The target is a type II toxin-antitoxin system HicA family toxin from a Verrucomicrobiota bacterium.

Target sequence: MRTLPEISGNALVTCLCRHWDYHLIKQIGHHVRLETVNPRFQRLTIPVREKVTVELLMLILKSVAAHKRVEINQLLETL

Starting antibody Fv, with VH and VL each numbered sequentially: VH: EVQLLESGGGLVQPGGSLRLSCAASGFTISNYAMSWVRQAPGKGLEWVSAISGGGGSTYYADSVKGRFTISRDNSKNTLYLQMNSLRAEDTAVYYCAKASNTLGGLDFWGQGTLVTVSS VL: DIVMTQSPDSLAVSLGERATINCKSSQSKNSYFSAKLLFAWYQQKPGQPPKLLIYWASTRLSGVPDRFSGSGSGTDFTLTISSLQAEDVAVYYCQQEYNSIITFGQGTKVEIK

This is the structural model for those sequences.
């Protein structure tokens, strides 16, 4: 079983915007709202204050992978 | 190492066209967002265009929109800038720059190629 | 459109003294924290391409000396060189990214007095 990387919320947001066609919409407290329209509308909320827990990272990656119709390994390669 | 090598610059008349190339080595170009940034002689930096990693969404500065097209050829690991309807104000050194997926900013830059638009 | 305005345009500082460069964004549409996330500083020495110094407004890129620090948020950002060295003679640019559009400030030339 592959170990998930240790990653900050800032780095995760950066990757989603730079590689996965998400756009930063606004920040609400210690979270940022991202949106994408490719392939369809999706909204994500990502914590940016601290490290993303392994559990939360997996949930976010599963949601992105399902929406973008890619494998989680493809997402992991960009982190 | 990471290397970016721009080419294709030269002298061209107003209204002409030119295609810049940026050959990348040490990384797979389609995995990263890439930008073109230009600098007129003695002037500051001006962002021109970017292409995102993965799906390749493209973005342009208003000053070049409709005239310039950014693209990449993954089989050649090369970024391109097609410049049409060139104007004197497009005269600049054109830099190719790479973004990290997880760091802010443009973390690696090529040496640039000079484009001169003059009668 | 975003306009990034640096001040001063030119700065002469004695060796070993503090140099301070300010950058103000005309962008008011971003949340306070989001603007910080998409902000960077670059150094450009004569005859060279720019080099990234600081990203996310205050994080130094690996290998950048401790004398460089960034601060600020919202529309007002600052680059500080705590003890200017001869090799720090360069032009410094701030940069903001918003909706995948990148905008640079006009640059600040730093010289030894």
């Amino acid at each position: 079983m592959r170990t998930l990387p240790e990653i900050s919320g800032n780095a995760l947001v950066t990757c989603l915007c730079r590689h996965w066609d998400y756009h930063l919409i606004k920040q609400i407290g210690h979270h940022v709202r991202l949106e994408t329209v490719n392939p369809r509308f999706q909204r994500l909320t990502i914590p940016v204050r601290e490290k993303v827990t392994v559990e939360l990272l997996m949930l976010i990656l599963k949601s992105v992978a399902a929406h973008k119709r890619v494998e989680i390994n493809q997402l992991l390669e960009t982190l | 190492e990471v290397q970016l090598l721009e080419s294709g610059g030269g002298l061209v008349q107003p209204g002409g066209s030119l295609r810049l190339s940026c050959a990348a080595s040490g990384f797979t170009i389609s995995n990263y967002a890439m930008s073109w940034v230009r600098q007129a002689p003695g002037k500051g930096l001006e962002w021109v265009s970017a292409i995102s990693g993965g799906g390749g969404s493209t973005y342009y500065a208003d000053s070049v929109k409709g005239r310039f097209t950014i693209s990449r050829d993954n089989s050649k690991n090369t970024l391109y800038l097609q410049m049409n309807s060139l104007r004197a104000e497009d005269t600049a050194v054109y830099y190719c720059a790479k973004a990290s997926n997880t760091l802010g900013g443009l973390d690696f830059w090529g040496q640039g190629t000079l484009v001169t638009v003059s009668s | 459109d975003i306009v990034m305005t640096q001040s001063p345009d030119s700065l002469a500082v004695s060796l070993g003294e503090r140099a301070t460069i300010n950058c103000k964004s005309s962008q008011s549409k971003n949340s306070y924290f989001s603007a910080k996330l998409l902000f960077a500083w670059y150094q450009q020495k004569p005859g060279q391409p720019p080099k990234l110094l600081i990203y996310w407004a205050s994080t130094r890129l690996s290998g950048v000396p401790d004398r460089f620090s960034g601060s600020g948020s919202g529309t007002d950002f600052t680059l500080t060189i705590s003890s200017l060295q001869a090799e720090d003679v360069a032009v410094y640019y701030c940069q903001q990214e918003y909706n995948s559009i990148i905008t640079f400030g006009q640059g600040t030339k730093v010289e030894i007095k």

Every structure and effect on binding here is computed, not measured.

## Trial 1

Problem: VH S52 grazes target R18, while VH N101 hydrogen-bonds to the backbone of target C15 and T78. Is VH S52E + VH N101F affinity-enhancing, affinity-reducing or affinity-neutral?

Solution: Strongly affinity-reducing, by prediction, so the starting design remains the parent sequence. No reliable pose emerges. Phenylalanine lacks asparagine's hydrogen-bonding side chain, but either replacement could be responsible.

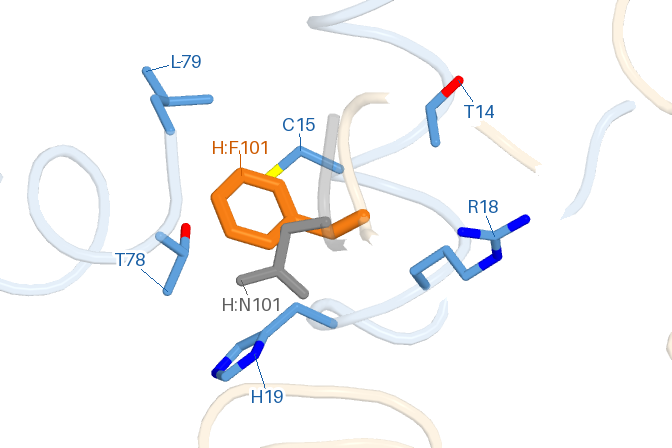
VH N101F overlaid on the parent pose, with the old side chain gray, the new one orange and target residues, including C15 and T78, blue. Only one of the repeated predictions is pictured each time, with dashes for its possible hydrogen bonds; the discussion ignores those that don't recur across predictions.

## Trial 2

Problem: VH S57 hydrogen-bonds to target D21, and VL S31 to the backbone of target Q27. Could VH S57R + VL S31R cost the binder some grip?

Solution: No, the predicted grip tightens, and both replacements enter the parent sequence. VH R57 forms a salt bridge with target D21 and bonds to the backbone of target H19, while VL R31 makes no lasting contact. Charge pairing may help, though neither replacement is tested alone.

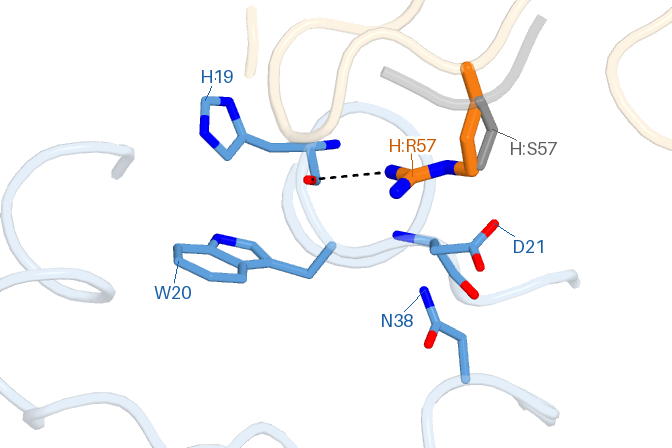
VH S57R beside target H19, W20 and D21.

## Trial 3

Problem: VH G104 brushes target R18, and VL F33 rests against target I25. Does binding get worse or better with VH G104D + VL F33H?

Solution: Much worse, the prediction says, with no dependable pose. Losing glycine's flexibility or phenylalanine's hydrophobic surface might be the cause.

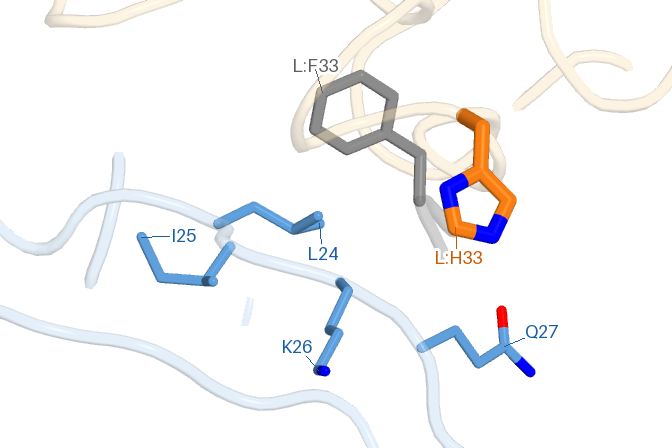
VL F33H beside target L24, I25, K26 and Q27.

## Trial 4

Problem: VL L37 lies against target V13 and L24. What would you expect VL L37T to do to binding strength, if anything?

Solution: It is expected to weaken binding greatly, and the antibody cannot be placed reliably. Threonine is probably too short and polar for this hydrophobic patch.

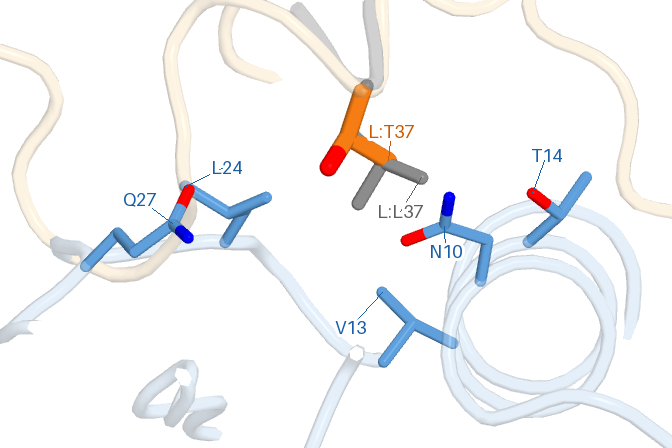
VL L37T overlaid on the parent pose, near target N10, V13 and L24.

## Trial 5

Problem: The backbone of VH S100 hydrogen-bonds to target R18, and VL F33 contacts target I25. How would you categorise VH S100G + VL F33M: affinity-enhancing, affinity-reducing or affinity-neutral?

Solution: Sharply affinity-reducing, as modelled, with the pose left uncertain. Glycine may loosen CDR-H3, or methionine may substitute poorly for the phenyl ring.

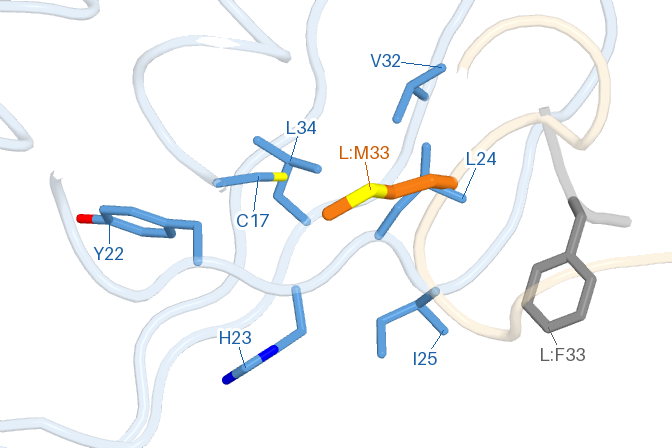
VL F33M overlaid on the parent pose, near target H23, L24 and I25.

## Trial 6

Problem: VL A35, in CDR-L1, has no stable contact with the target. Could VL A35I loosen the binder's grip?

Solution: No, the modelled grip tightens, and the replacement joins the parent sequence. Isoleucine makes no stable contact here either, and VL L38 leaves target L24, so the contacts do not explain the gain.

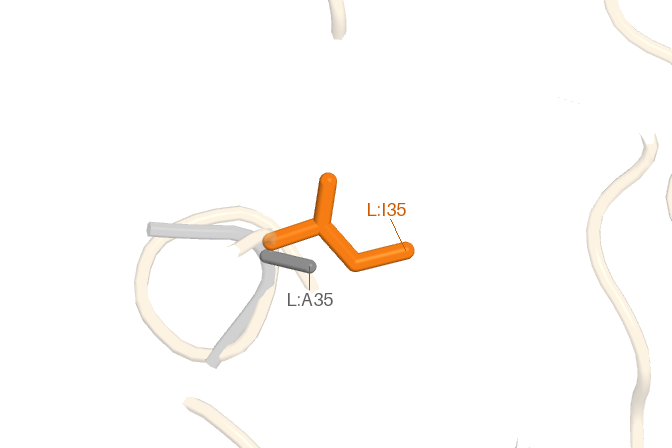
VL A35I, with no target residue near enough to draw.

## Trial 7

Problem: The backbones of VH G54 and VH L103 hydrogen-bond to target H19 and R18, respectively. Is binding worse or better with VH G54V + VH L103A?

Solution: Far worse, by prediction. Valine lies against target H19 and W20, while alanine only skims target T14. The new packing probably fails to repay the lost backbone bonds.

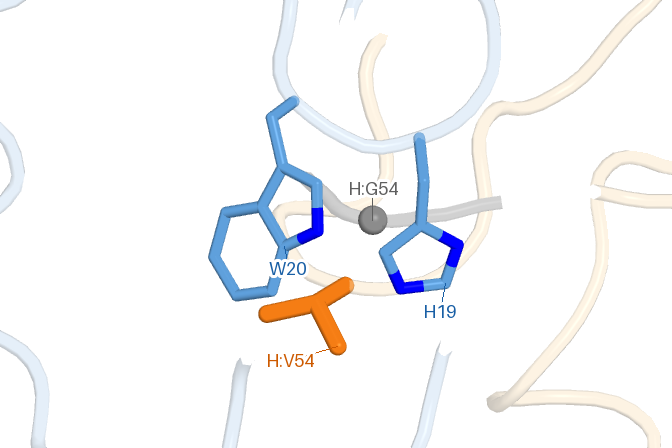
VH G54V beside target H19 and W20.

## Trial 8

Problem: VH A33 and VH S52 each just reach target R18. What should VH A33F + VH S52K do to binding strength?

Solution: The pair is predicted to strengthen it and enters the parent sequence. Phenylalanine presses against target R18, while lysine forms a salt bridge with target D21 and bonds to the backbone of target C17 and Y22. VH G53 gains a backbone bond to target R18 as VH G105 loses one. Fuller packing and complementary charge may both contribute.

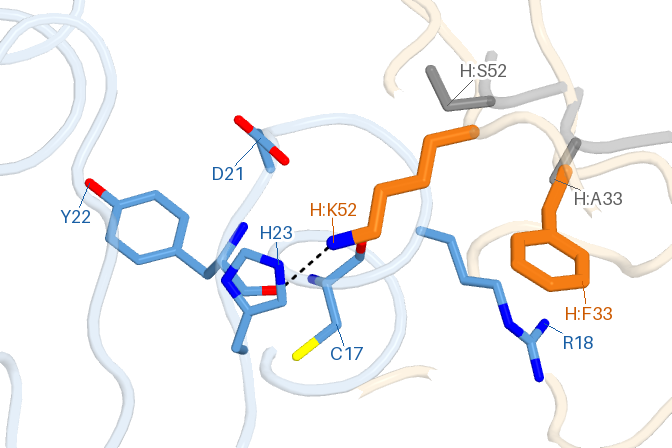
VH A33F + VH S52K beside target C17, R18, D21 and Y22.

## Trial 9

Problem: VH N31 and VH N101 bond through their backbones to target H19 and C15, respectively. Is VH N31K + VH N101M affinity-enhancing, affinity-reducing or affinity-neutral?

Solution: Affinity-reducing, as computed. Lysine keeps the bond to target H19. Methionine trades the bond to target C15 for packing against target H19 and T78, plausibly a poor exchange.

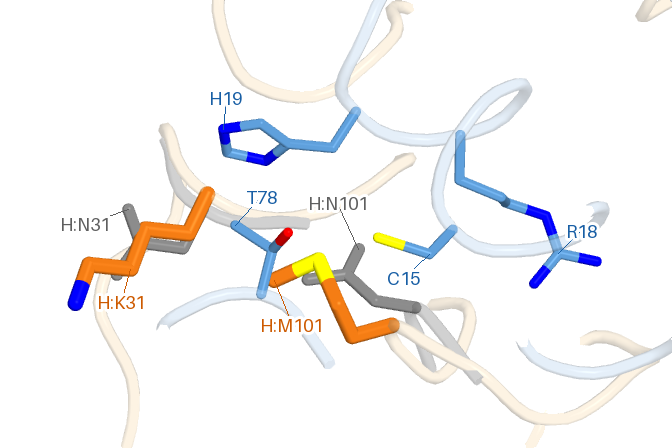
VH N31K + VH N101M beside target C15, H19 and T78.

## Trial 10

Problem: VH N101 shares a backbone hydrogen bond with target C15, and VH G104 grazes target R18. Could VH N101D + VH G104K cost some grip?

Solution: Yes, the predicted grip loosens greatly, and no trustworthy pose remains. Lysine might repel target R18, or aspartate's charge might sit badly beside the target's backbone carbonyls.

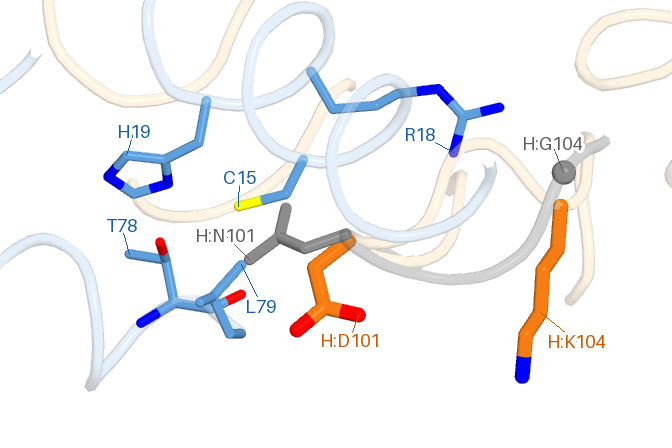
VH N101D + VH G104K overlaid on the parent pose, near target C15, R18 and T78.

## Trial 11

Problem: VH F33 leans on target R18, and VH Y59 hydrogen-bonds to target H23. Does VH F33P + VH Y59F make binding worse or better?

Solution: Much worse, as modelled. Proline merely brushes target H19, and VH F59, lacking the hydroxyl, has no lasting contact. VH K52 also loses its links to target C17, D21 and Y22, suggesting that the disruption spreads to neighbours.

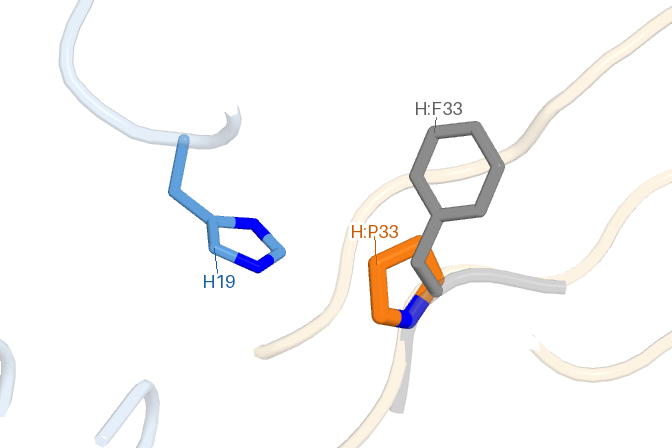
VH F33P near target H19, with the parent overlaid on the new pose.

## Trial 12

Problem: VH N101 bonds to the backbone of target C15, while VL W56 covers target N10 and A11 and hydrogen-bonds to target T14. What effect on binding would you expect from VH N101R + VL W56Y?

Solution: A large weakening is predicted. The bonds to target C15 and T14 survive, arginine reaches target T78, and tyrosine bonds to the backbone of target N10. The smaller ring no longer covers target A11, which may matter, but the contacts hardly explain so large a loss.

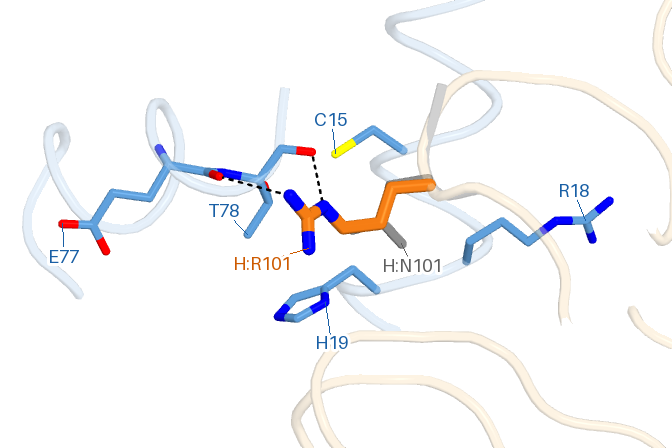
VH N101R beside target C15, H19 and T78.

## Trial 13

Problem: VH G53 shares a backbone hydrogen bond with target R18, which VH G105 touches lightly. Would you categorise VH G53N + VH G105S as affinity-enhancing, affinity-reducing or affinity-neutral?

Solution: Strongly affinity-reducing, by prediction. Asparagine bonds to target H19 instead, serine makes no stable contact, and VH K52 loses its bonds to the target backbone. A side chain at VH 53 may displace CDR-H2.

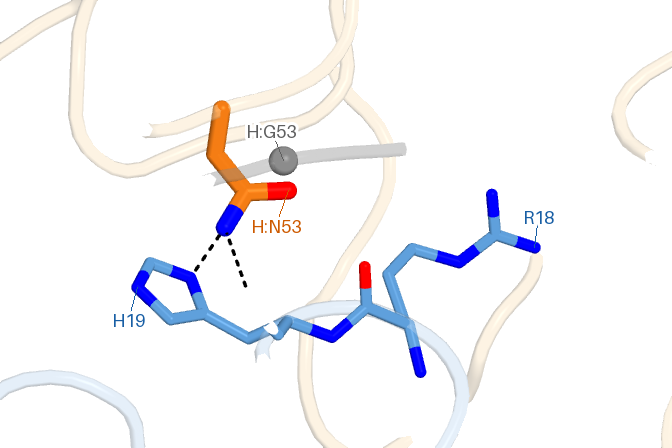
VH G53N beside target R18 and H19.

## Trial 14

Problem: VH R57 lies against target D21 and forms a salt bridge with it. Could restoring serine, with VH R57S, cost the binder some grip?

Solution: No, the computed grip stays about as before, and the parent sequence keeps arginine. Serine hydrogen-bonds to target D21, and VL S100 gains a bond to target H23. Arginine may be dispensable because VH K52 already pairs with that aspartate.

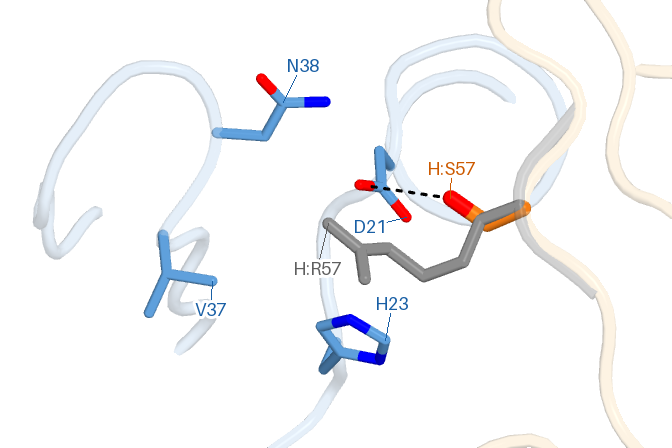
VH R57S beside target D21 and H23.

## Trial 15

Problem: VH G54 now only skims target H19. Does binding get worse or better with VH G54I?

Solution: Far worse, the prediction says, although isoleucine contacts target H19 and W20 and makes a backbone bond to the former. VH R57 loses its packing against target D21. Like valine earlier, a branched side chain may strain a turn suited to glycine.

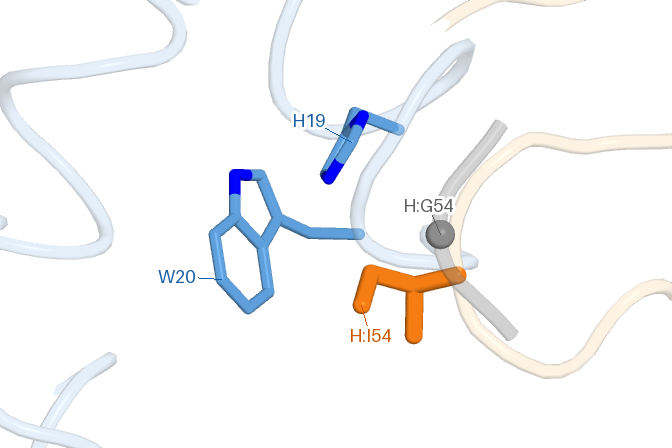
VH G54I beside target H19 and W20.

## Trial 16

Problem: VL Y32 grazes target Q27, and VL Y98, in CDR-L3, has no lasting target contact. What would you expect VL Y32L + VL Y98I to do to binding strength?

Solution: The pair is expected to strengthen it and joins the parent sequence. Leucine only brushes target I25 and K26, isoleucine has no stable contact, and VH Y59 loses its bond to target H23. These contacts leave the gain unexplained.

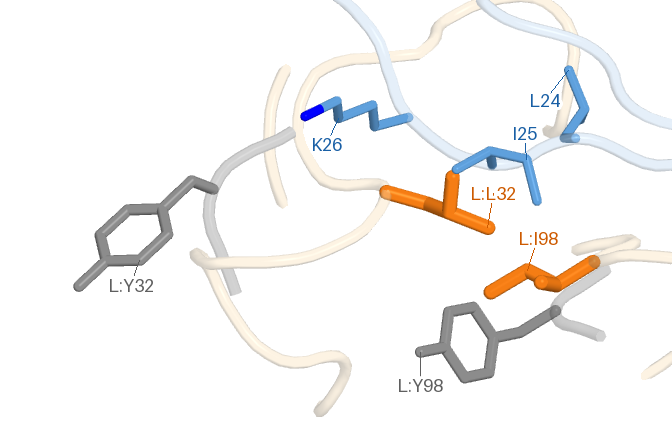
VL Y32L + VL Y98I with target L24, I25 and K26, the parent overlaid on the new pose.

## Trial 17

Problem: VH G53 bonds to the backbone of target R18, and VH N101 to that of target C15 and T78. Is VH G53S + VH N101H affinity-enhancing, affinity-reducing or affinity-neutral?

Solution: Greatly affinity-reducing, as modelled. Serine hydrogen-bonds to target H19, and histidine rests against target H19 and T78. Losing the bonds to the target backbone is the likely cost.

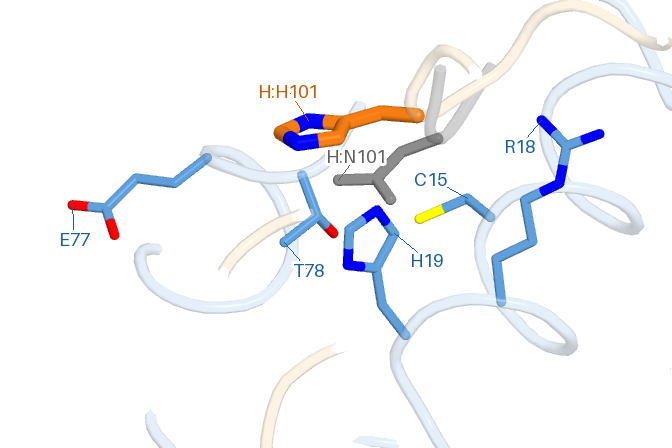
VH N101H beside target C15, H19 and T78.

## The resulting design

The best design carries VH A33F + VH S52K + VH S57R + VL S31R + VL Y32L + VL A35I + VL Y98I. It is predicted to bind far better than the start, with a confidently modelled interface.

Final sequence: VH: EVQLLESGGGLVQPGGSLRLSCAASGFTISNYFMSWVRQAPGKGLEWVSAIKGGGGRTYYADSVKGRFTISRDNSKNTLYLQMNSLRAEDTAVYYCAKASNTLGGLDFWGQGTLVTVSS VL: DIVMTQSPDSLAVSLGERATINCKSSQSKNRLFSIKLLFAWYQQKPGQPPKLLIYWASTRLSGVPDRFSGSGSGTDFTLTISSLQAEDVAVYYCQQEINSIITFGQGTKVEIK

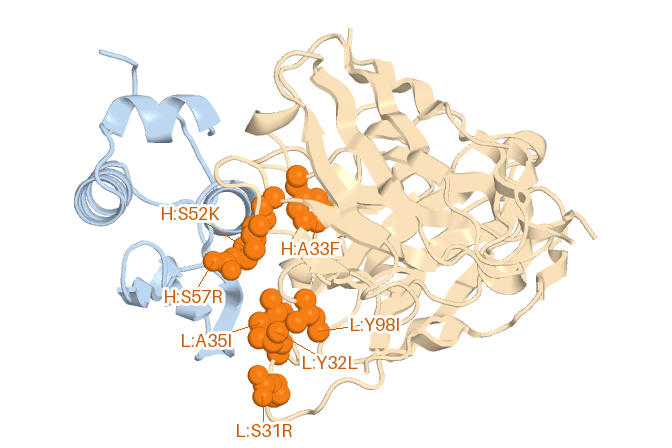
The final complex, with the target pale blue, the binder pale orange and side chains that differ from the start as orange spheres.

## What the target wants

The predictions favor a binder that surrounds target R18, with packing from aromatic VH F33 and small VH A99, a salt bridge from acidic VL E97, and backbone bonds from VH G53, S100 and L103. They also favor a positive charge near target D21: VH K52 supplies one, and VH 57 can then be arginine or serine.

On the VL side they favor sizeable hydrophobic residues: VL L37 against target N10 and V13, VL W56 over target N10 and A11, and VL I35, which reaches target Q27 in the final complex.

They disfavor polar threonine at VL 37 and branched side chains at VH 54. Every variant replacing VH G53, N101 or G104, or VL F33, also fares worse, though always alongside another replacement, so keeping these residues is the cautious choice. Avoid trading backbone hydrogen bonds for extra packing against target H19.